# Tuning an antibody against an Aspergillus acetyltransferase domain

The target was a maltose/galactoside acetyltransferase domain-containing protein from Aspergillus, possibly just one domain of it. The site comprised a loop and neighbouring helical surface, where hydrophobic side chains lay among charged ones. The binder was an antibody Fv. All structures and outcomes here were computed, and none was measured.

Target sequence: MSVAATAKRPEIIEIARGLNHVPMSEEFEKMISGMMYNPIVPQLLEARHRARGVTQDYNNLDAKTVSYDKIFDVRMELLKKVVGKVGSGTFVEPPFLPDYGCNISIGKDCFINFKFHRPGHQSDSHRRPRAVRSQRQHLHGRS

Starting Fv: VH: QVQLQESGPGLVKPSQTLSLTCSFSGFSITEEGYIAGWIRQPSGKGLEWLAYITYDGDTKYNPSLKSRLTISKDTSKNQVSLKITSVTAADTAVYFCARMNEVSVDYWGQGTLVTVSS VL: DIQMTQSTSSLSASVGDRVTITCRASQRINSWLAWYQQKPGKAVKLLIYYASILESGVPSRFSGSGSGTDYTLTISSLQQEDFATYFCQQLYSVPLTFGQGTKLEIK

The two are predicted to dock like this:
């Protein structure tokens, strides 16, 4: 049932406090709690803009001009700048197109490809903290 | 092991063309993820990037010298060359060949001094 | 063109000191920055790439940090072999410009 929540969820907000790059604010707390919220407040606009800039660099990094021995370390540093938490040895196959990224927590040694998922634009289900453990995601989608 | 060796004329007269060659060993200049380039250091001055050529042949030049520069490669010899036309005393420098990628110059040659003098 | 400025041209320090060398870009370069060491008679050596990633084989006393326009190279405990000139370089856009260099002298 997709009825918006009427109260903040302290357990979700506490998880978010442990993540990096979180634009902690009234509207962010509402958003991750599944409440009605205003997506165009400055804090949320700035956070999405920041995430877009970092992921543009991530997606434009050319594996053909960055050697194998350096490309994974550079991608890890870019992930650290956009996701809330990421473990060592993790690879996210481009394209990576999160709205915020800070709500994503990835374990170590993951191999992930998001390109066939249809991430919610302003859906509250895509804005809550998400954890990815050490497992591969199989990619299925419509072309 | 990766090695880069510059070869150049040592002395060039003004208005002539300066030609440099870099021989690479320990990797192929056609390998993805690497690009080859040239950097110079005039005496008592800083480093100046001149040009690069990618593994698949795309070239970029420093705009301040672009009309005088040509970078090329000979994949059969694993070599990259630089030409600078119409040289003046301002082109006197140590010239380094370089292996690069998008994030760094990870190997430099020892450098070769080129003096432009009458 | 992006200008890279190393405001200190020469720096004196003693063995064991913590040394910080700064580099400022004239515009944001988003961590597309490398640090190099140049010693007389030796090839230039890559130390740090992408602002903070230590090159393989470089001693762990070297570290890099910074973002946007302001970047630093730190040597946590200076050694005799660290006497050299240090350059930053931006690789955000052509021309791939270098800082003027900081000569580190050991007392």
């Amino acid at each position: 049932m997709s009825v918006a929540a009427t109260a903040k969820r302290p357990e979700i907000i506490e998880i978010a406090r442990g993540l990096n790059h979180v634009p902690m604010s009234e509207e962010f707390e509402k958003m991750i709690s599944g409440m009605m919220y205003n997506p165009i407040v400055p804090q949320l606009l700035e956070a999405r803009h920041r995430a877009r800039g970092v992921t543009q660099d991530y997606n434009n990094l050319d594996a053909k001009t960055v050697s194998y021995d350096k490309i994974f370390d550079v991608r890890m540093e870019l992930l650290k700048k956009v996701v809330g938490k990421v473990g060592s040895g993790t690879f996210v196959e481009p394209p990576f197109l999160p709205d915020y990224g800070c709500n994503i927590s990835i374990g170590k040694d993951c191999f992930i490809n998001f390109k066939f998922h249809r991430p919610g634009h302003q859906s509250d289900s895509h804005r809550r903290p998400r954890a990815v453990r050490s497992q591969r995601q199989h990619l299925h989608g419509r072309s | 092991q990766v090695q880069l060796q510059e070869s150049g004329p040592g002395l060039v007269k003004p208005s002539q063309t300066l030609s440099l060659t870099c021989s690479f060993s320990g990797f192929s200049i056609t390998e993805e993820g690497y690009i080859a380039g040239w950097i110079r250091q005039p005496s008592g001055k800083g480093l100046e990037w001149l040009a690069y050529i990618t593994y698949d042949g795309d070239t970029k030049y420093n705009p301040s010298l672009k009309s005088r520069l040509t970078i090329s490669k000979d994949t059969s010899k694993n070599q990259v060359s630089l030409k600078i036309t119409s040289v003046t005393a301002a082109d006197t420098a140590v010239y380094f060949c370089a292996r690069m990628n998008e994030v760094s110059v990870d190997y430099w040659g020892q450098g070769t001094l080129v003096t432009v003098s009458s | 063109d992006i200008q890279m400025t190393q405001s200190t041209s020469s720096l004196s320090a003693s063995v064991g000191d913590r040394v910080t060398i700064t580099c400022r870009a004239s515009q944001r370069i988003n961590s597309w920055l490398a640090w190099y060491q140049q010693k007389p008679g030796k090839a230039v050596k890559l130390l740090i790439y992408y602002a903070s990633i230590l090159e393989s084989g470089v001693p762990s006393r070297f570290s890099g940090s910074g973002s946007g326009t302001d970047y630093t190279l730190t040597i946590s405990s200076l050694q005799q072999e660290d006497f050299a000139t240090y350059f930053c370089q931006q690789l955000y856009s052509v021309p791939l410009t270098f800082g003027q260099g900081t000569k580190l002298e050991i007392k």

Antibody residues carry H: or L: for the heavy or light chain, and target residues have no prefix. Numbering is sequential along each chain.

At the start, the heavy-chain binding loops (CDRs) met the target loop at Lys64, Thr65 and Ser67. The light chain covered the helix from Asp73 to Lys81, and both chains reached Lys70 in between.

## 1. H:E102K

In CDR-H3, H:Glu102 lay against Thr65, with a backbone hydrogen bond and an additional hydrogen bond to it. Lysine was predicted to improve binding and was carried forward. It kept the backbone bond and packing, so the other bond appeared dispensable. A positive charge may have better suited nearby Asp62, although no salt bridge appeared.

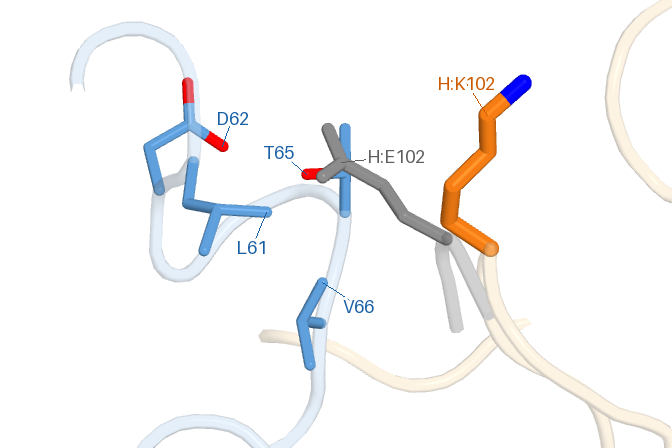
H:E102K beside Leu61, Asp62, Thr65 and Val66, with the old side chain gray, the new one orange and target residues blue. Dashes in these pictures mark polar contacts in a single prediction; only those that persist from model to model count as bonds in the text.

## 2. H:S104Y

H:Ser104, also in CDR-H3, only grazed Lys70. The tyrosine mutant came out far behind the best design so far in the prediction and was dropped. It could not be placed reliably on the target, perhaps because the ring needed more room than serine had occupied.

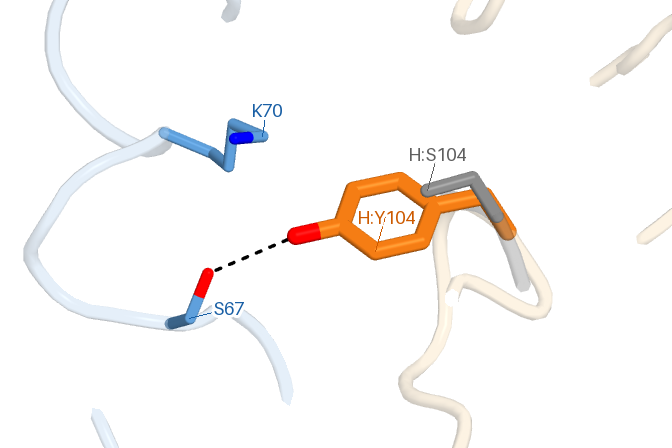
H:S104Y with Ser67 and Lys70.

## 3. H:D106P

Near the end of CDR-H3, H:Asp106 formed a salt bridge with Lys70 while sitting close to the like-charged Asp69. With proline the modelled interface deteriorated, so aspartate stayed. Proline still touched Lys70, H:Asp58 gained a bridge to Lys64, and H:Gly33 moved its backbone bond from Ala63 to Ser67. Losing the charge pair or constraining the backbone may have outweighed any relief from repulsion.

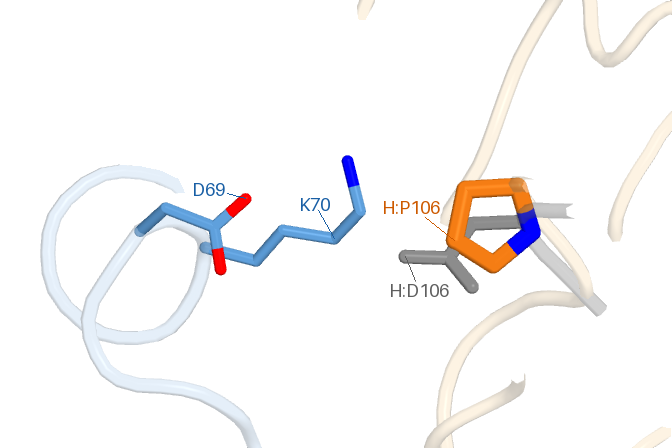
H:D106P with Asp69 and Lys70.

## 4. H:G33I/H:Y55E/H:N101Y/L:Y49V

H:Gly33 hydrogen-bonded to the Ala63 backbone and H:Asn101 to Ser67. H:Tyr55 rested on Lys64, and the framework residue L:Tyr49 on Lys70 and Val74. Replacing them together was predicted to be severely damaging, and nothing was kept. No dependable binding arrangement emerged. Added bulk near the loop and lost aromatic packing were both plausible causes, but no single substitution could be blamed.

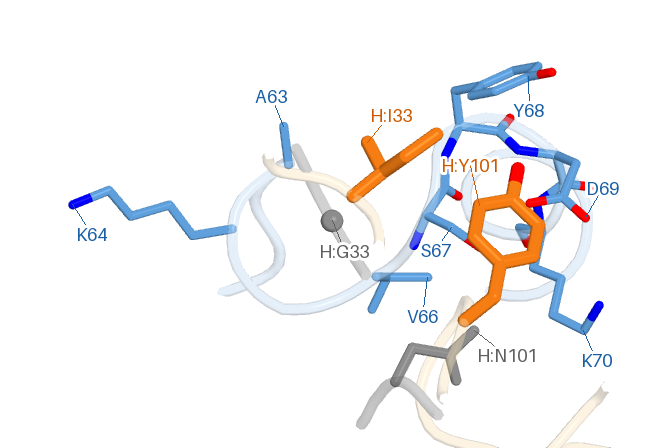
H:G33I and H:N101Y laid onto the earlier design's pose, with Ala63, Lys64 and Val66 through Lys70.

## 5. L:S52D

In CDR-L2, L:Ser52 brushed Glu77 on the helix. Aspartate was predicted to impair binding and was discarded. It put a negative charge beside Glu77, making repulsion the likely cause, even though H:Gly33 gained a backbone bond to Ser67.

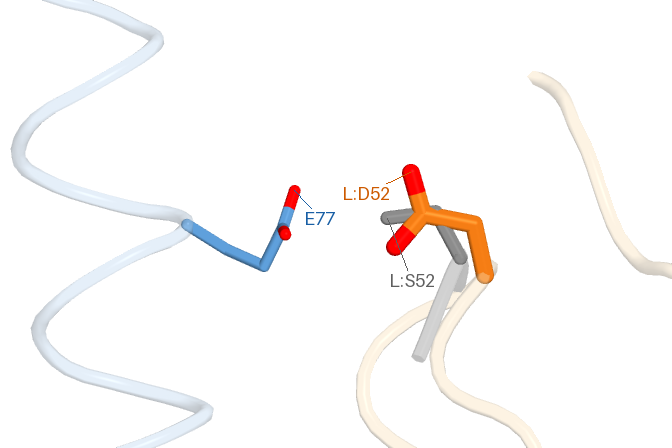
L:S52D next to Glu77.

## 6. L:Y50W

L:Tyr50 of CDR-L2 lay across Val74, Glu77 and Leu78. Tryptophan came out about level in the prediction, so tyrosine remained. The larger ring covered the same residues, which may explain the tie. Elsewhere, H:Gly33 traded its Ala63 backbone bond for bonds to Lys64 and Ser67, and H:Ile35 reached Thr65.

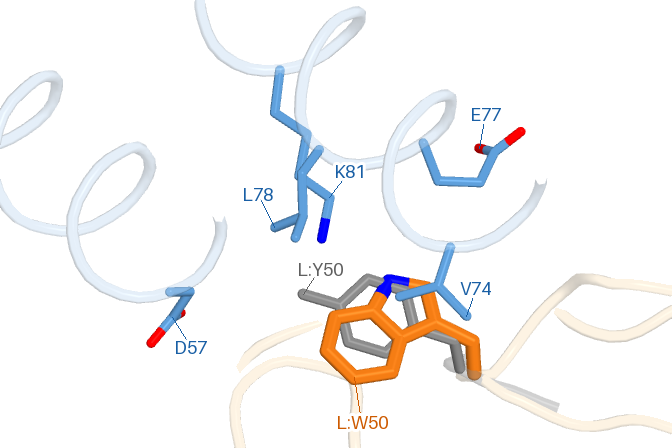
L:Y50W among Asp57, Val74, Glu77, Leu78 and Lys81.

## 7. L:Y50D

Aspartate next replaced the same tyrosine over Val74, Glu77 and Leu78. This mutant fell behind in the prediction and was set aside. Its position on the target was uncertain. A short acid would probably cover the hydrophobic residues poorly and repel Glu77.

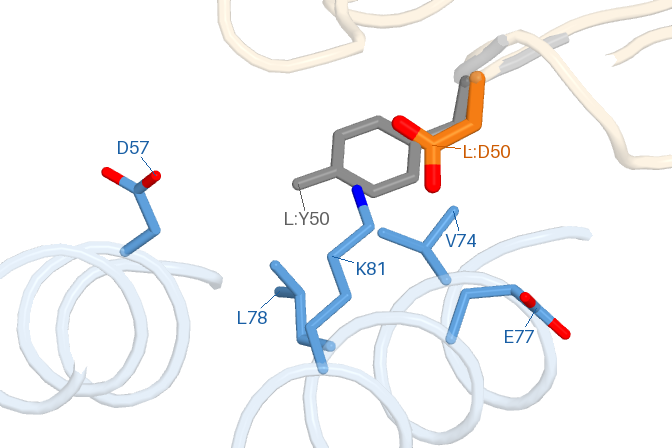
L:Y50D among Asp57, Val74, Glu77, Leu78 and Lys81.

## 8. L:Y50F

Phenylalanine removed only the hydroxyl from L:Tyr50, the ring facing Val74, Glu77 and Leu78. The modelled interface improved, making this the best design so far. The ring kept its partners, and H:Val103 gained packing against Val74. This patch seemed to suit a compact aromatic group with no polar atom to bury.

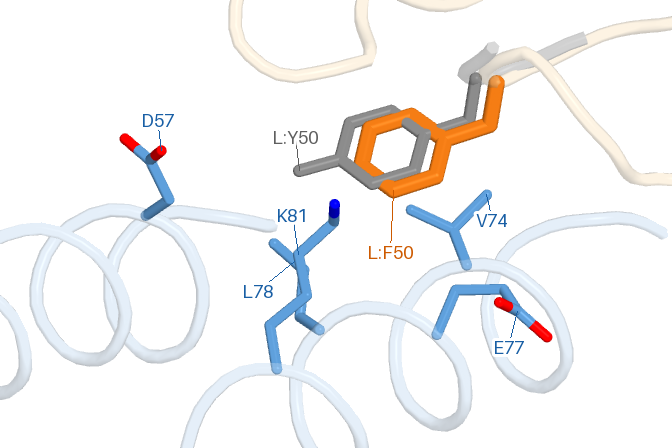
L:Y50F among Asp57, Val74, Glu77, Leu78 and Lys81.

## 9. H:D56S

In CDR-H2, H:Asp56 made a salt bridge with Lys64. Serine was predicted to be tolerated, without a gain, and was not adopted. It had no lasting contact with the target, suggesting that the bridge contributed little, as is common for charge pairs exposed to water.

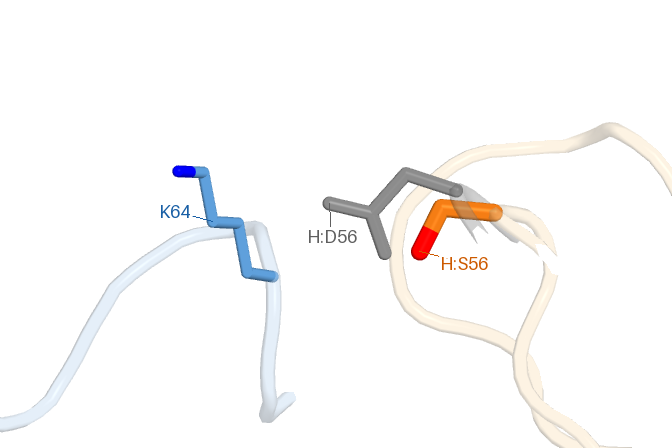
H:D56S near Lys64.

## 10. H:D56F

The same partner of Lys64, H:Asp56, became phenylalanine. Predicted binding was essentially unchanged, and aspartate stayed. The ring leaned against Lys64 in place of the bridge. With an acid, a small polar residue and an aromatic faring alike, the position looked permissive.

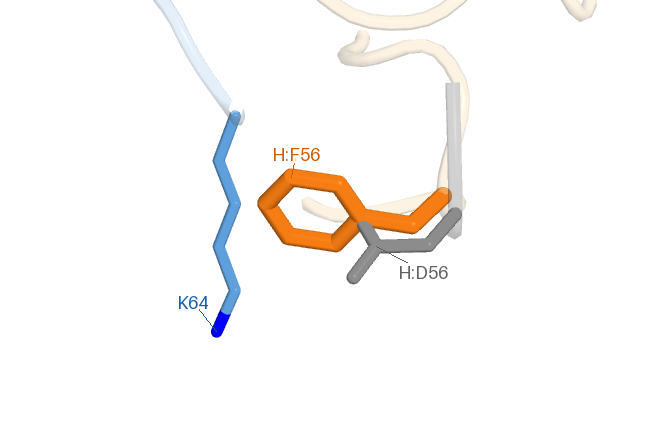
H:D56F near Lys64.

## 11. H:E32D

H:Glu32 in CDR-H1 rested against Ala63. The aspartate mutant drew level with the best design so far in the prediction and was not retained. Its shorter side chain only skimmed Ala63, so that packing probably mattered little.

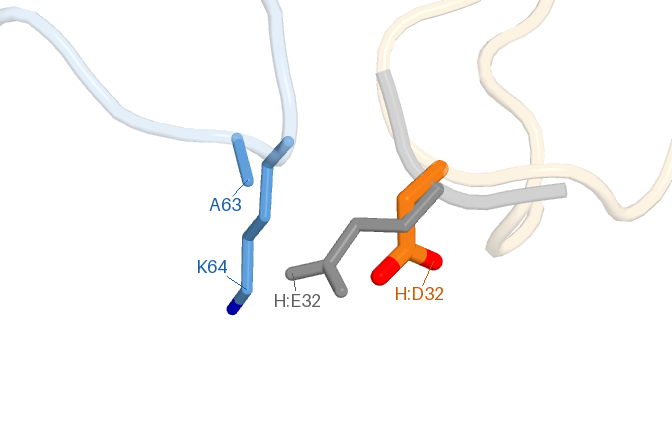
H:E32D with Ala63 and Lys64.

## 12. H:G33I

H:Gly33 in CDR-H1 made backbone hydrogen bonds with Ala63 and Ser67. Isoleucine alone was predicted to be damaging, so glycine remained. Packing against Ser67 replaced those bonds, while H:Val103 lost Val74 and H:Asp106 lost its bridge to Lys70. The bulky, branched side chain may have nudged the heavy chain out of position.

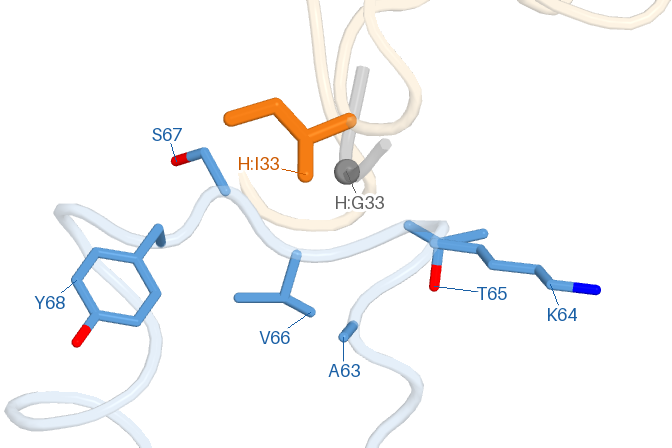
H:G33I beside the target loop from Ala63 to Tyr68.

## 13. H:I35Q/H:Y55H/H:N101M/L:S52V

H:Ile35 had no consistent target contact, and H:Tyr55 lay on Lys64. H:Asn101 lightly touched Thr65, Val66, Ser67 and Lys70, as L:Ser52 did Glu77. The combination came out ahead in the prediction, and all four substitutions were carried forward.

H:Met101 settled against Val66, Ser67 and Lys70, and L:Val52 against Glu77. H:His55 stayed on Lys64, which H:Gln35 just reached, and H:Val103 gained Val66. Closer packing may have outweighed the loss of the salt bridges from H:Asp56 to Lys64 and H:Asp106 to Lys70, though no substitution could be credited individually.

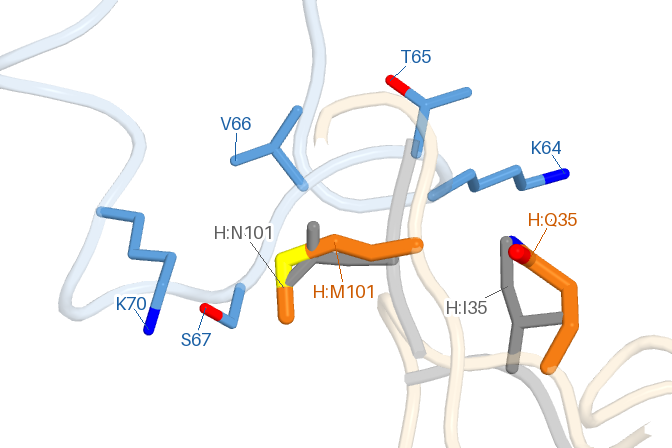
H:N101M and H:I35Q with Lys64, Thr65, Val66, Ser67 and Lys70.

## 14. L:W32K

In CDR-L1, L:Trp32 lay against Asp57 and hydrogen-bonded to it. Lysine was predicted to impair binding, and tryptophan was kept. The lysine formed a salt bridge with Asp57, H:Asp106 regained its bridge to Lys70, and H:Gly33 bonded to the Lys64 backbone. These polar gains apparently could not replace a broad, rigid ring.

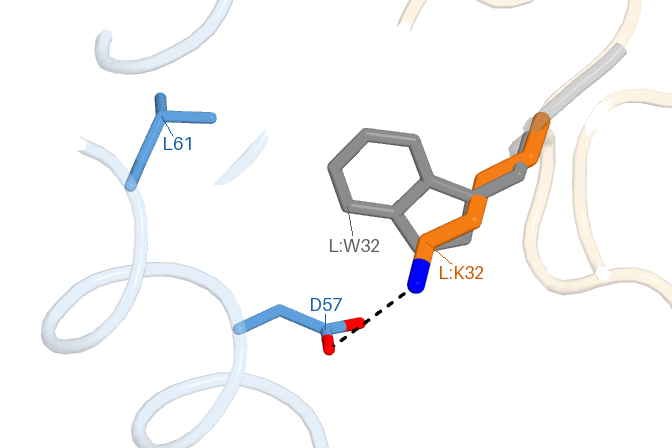
L:W32K with Asp57 and Leu61.

## 15. L:V52A/L:I53W

L:Val52 touched Glu77, while its CDR-L2 neighbour L:Ile53 fitted against Asp73, Val74 and Glu77. The modelled interface deteriorated sharply, and both substitutions were dropped. No trustworthy pose was found. Tryptophan may have crowded the helix while alanine gave up packing, but their effects could not be separated.

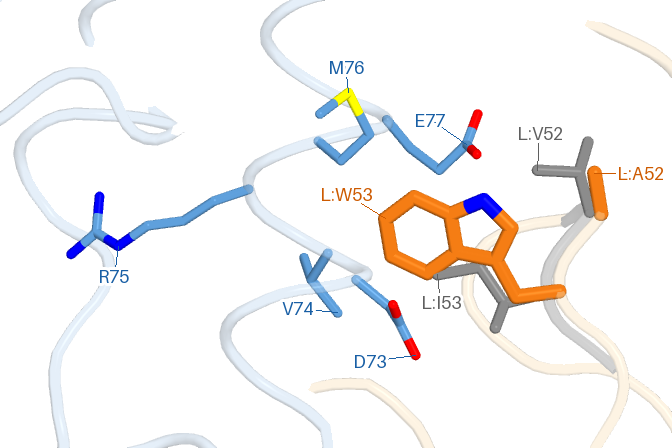
L:V52A/L:I53W laid onto the earlier design's pose, with Asp73 through Glu77.

## 16. H:G33P/L:L91V

H:Gly33 held a backbone hydrogen bond to Ala63, whereas L:Leu91 in CDR-L3 had no regular target partner. The pair of substitutions was predicted to be advantageous and was kept. H:Pro33 gave up the bond and nestled against Lys64, Thr65, Val66 and Ser67. L:Val91 made no stable contact, and H:Val103 lost Val74. Proline's compact ring may have fitted where isoleucine had not, while stiffening CDR-H1, but an indirect contribution from L:Val91 remained possible.

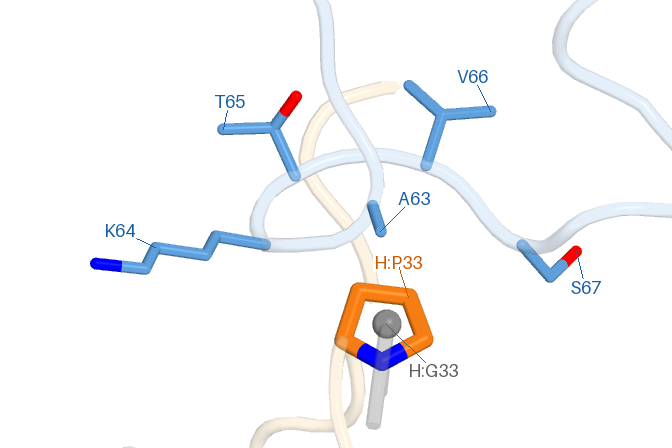
H:G33P beside the target loop from Ala63 to Ser67.

## The resulting design

Mutant 16 was the best overall, carrying H:G33P/H:I35Q/H:Y55H/H:N101M/H:E102K and L:Y50F/L:S52V/L:L91V. It came out far ahead of the start in the prediction, with moderate confidence in its modelled interface.

Final Fv: VH: QVQLQESGPGLVKPSQTLSLTCSFSGFSITEEPYQAGWIRQPSGKGLEWLAYITHDGDTKYNPSLKSRLTISKDTSKNQVSLKITSVTAADTAVYFCARMMKVSVDYWGQGTLVTVSS VL: DIQMTQSTSSLSASVGDRVTITCRASQRINSWLAWYQQKPGKAVKLLIYFAVILESGVPSRFSGSGSGTDYTLTISSLQQEDFATYFCQQVYSVPLTFGQGTKLEIK

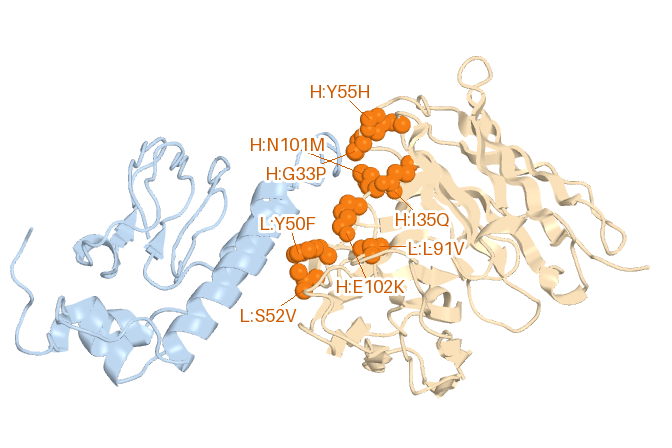
The whole final complex, with the target pale blue, the binder pale orange and side chains that differ from the start as orange spheres.

## What this target wants from a binder

Along the loop from Lys64 to Lys70, the predictions favored close packing. H:Pro33 and H:Met101 supplied much of it, although each arrived with other substitutions, and H:Glu32 and H:Tyr34 also touched the loop. Lysine was preferred to glutamate at H:102, where the backbone bonded to Thr65.

On the helix, they favored uncharged, hydrophobic side chains: an aromatic at L:50, best as phenylalanine, with medium-sized aliphatic residues at L:52 and L:53. Around that patch, L:Tyr49 covered Lys70 and Val74, L:Glu55 paired with Lys70, L:Ser31 bonded to Lys81, and tryptophan at L:32 suited Asp57 better than lysine did.

The predictions argued against acids at L:50 or L:52 near Glu77, and against isoleucine at H:33, tyrosine at H:104, proline at H:106 and the pair L:V52A/L:I53W. Salt bridges alone were a poor guide to predicted binding: the one at H:56 was dispensable, and a mutant could lose bridges and still come out ahead.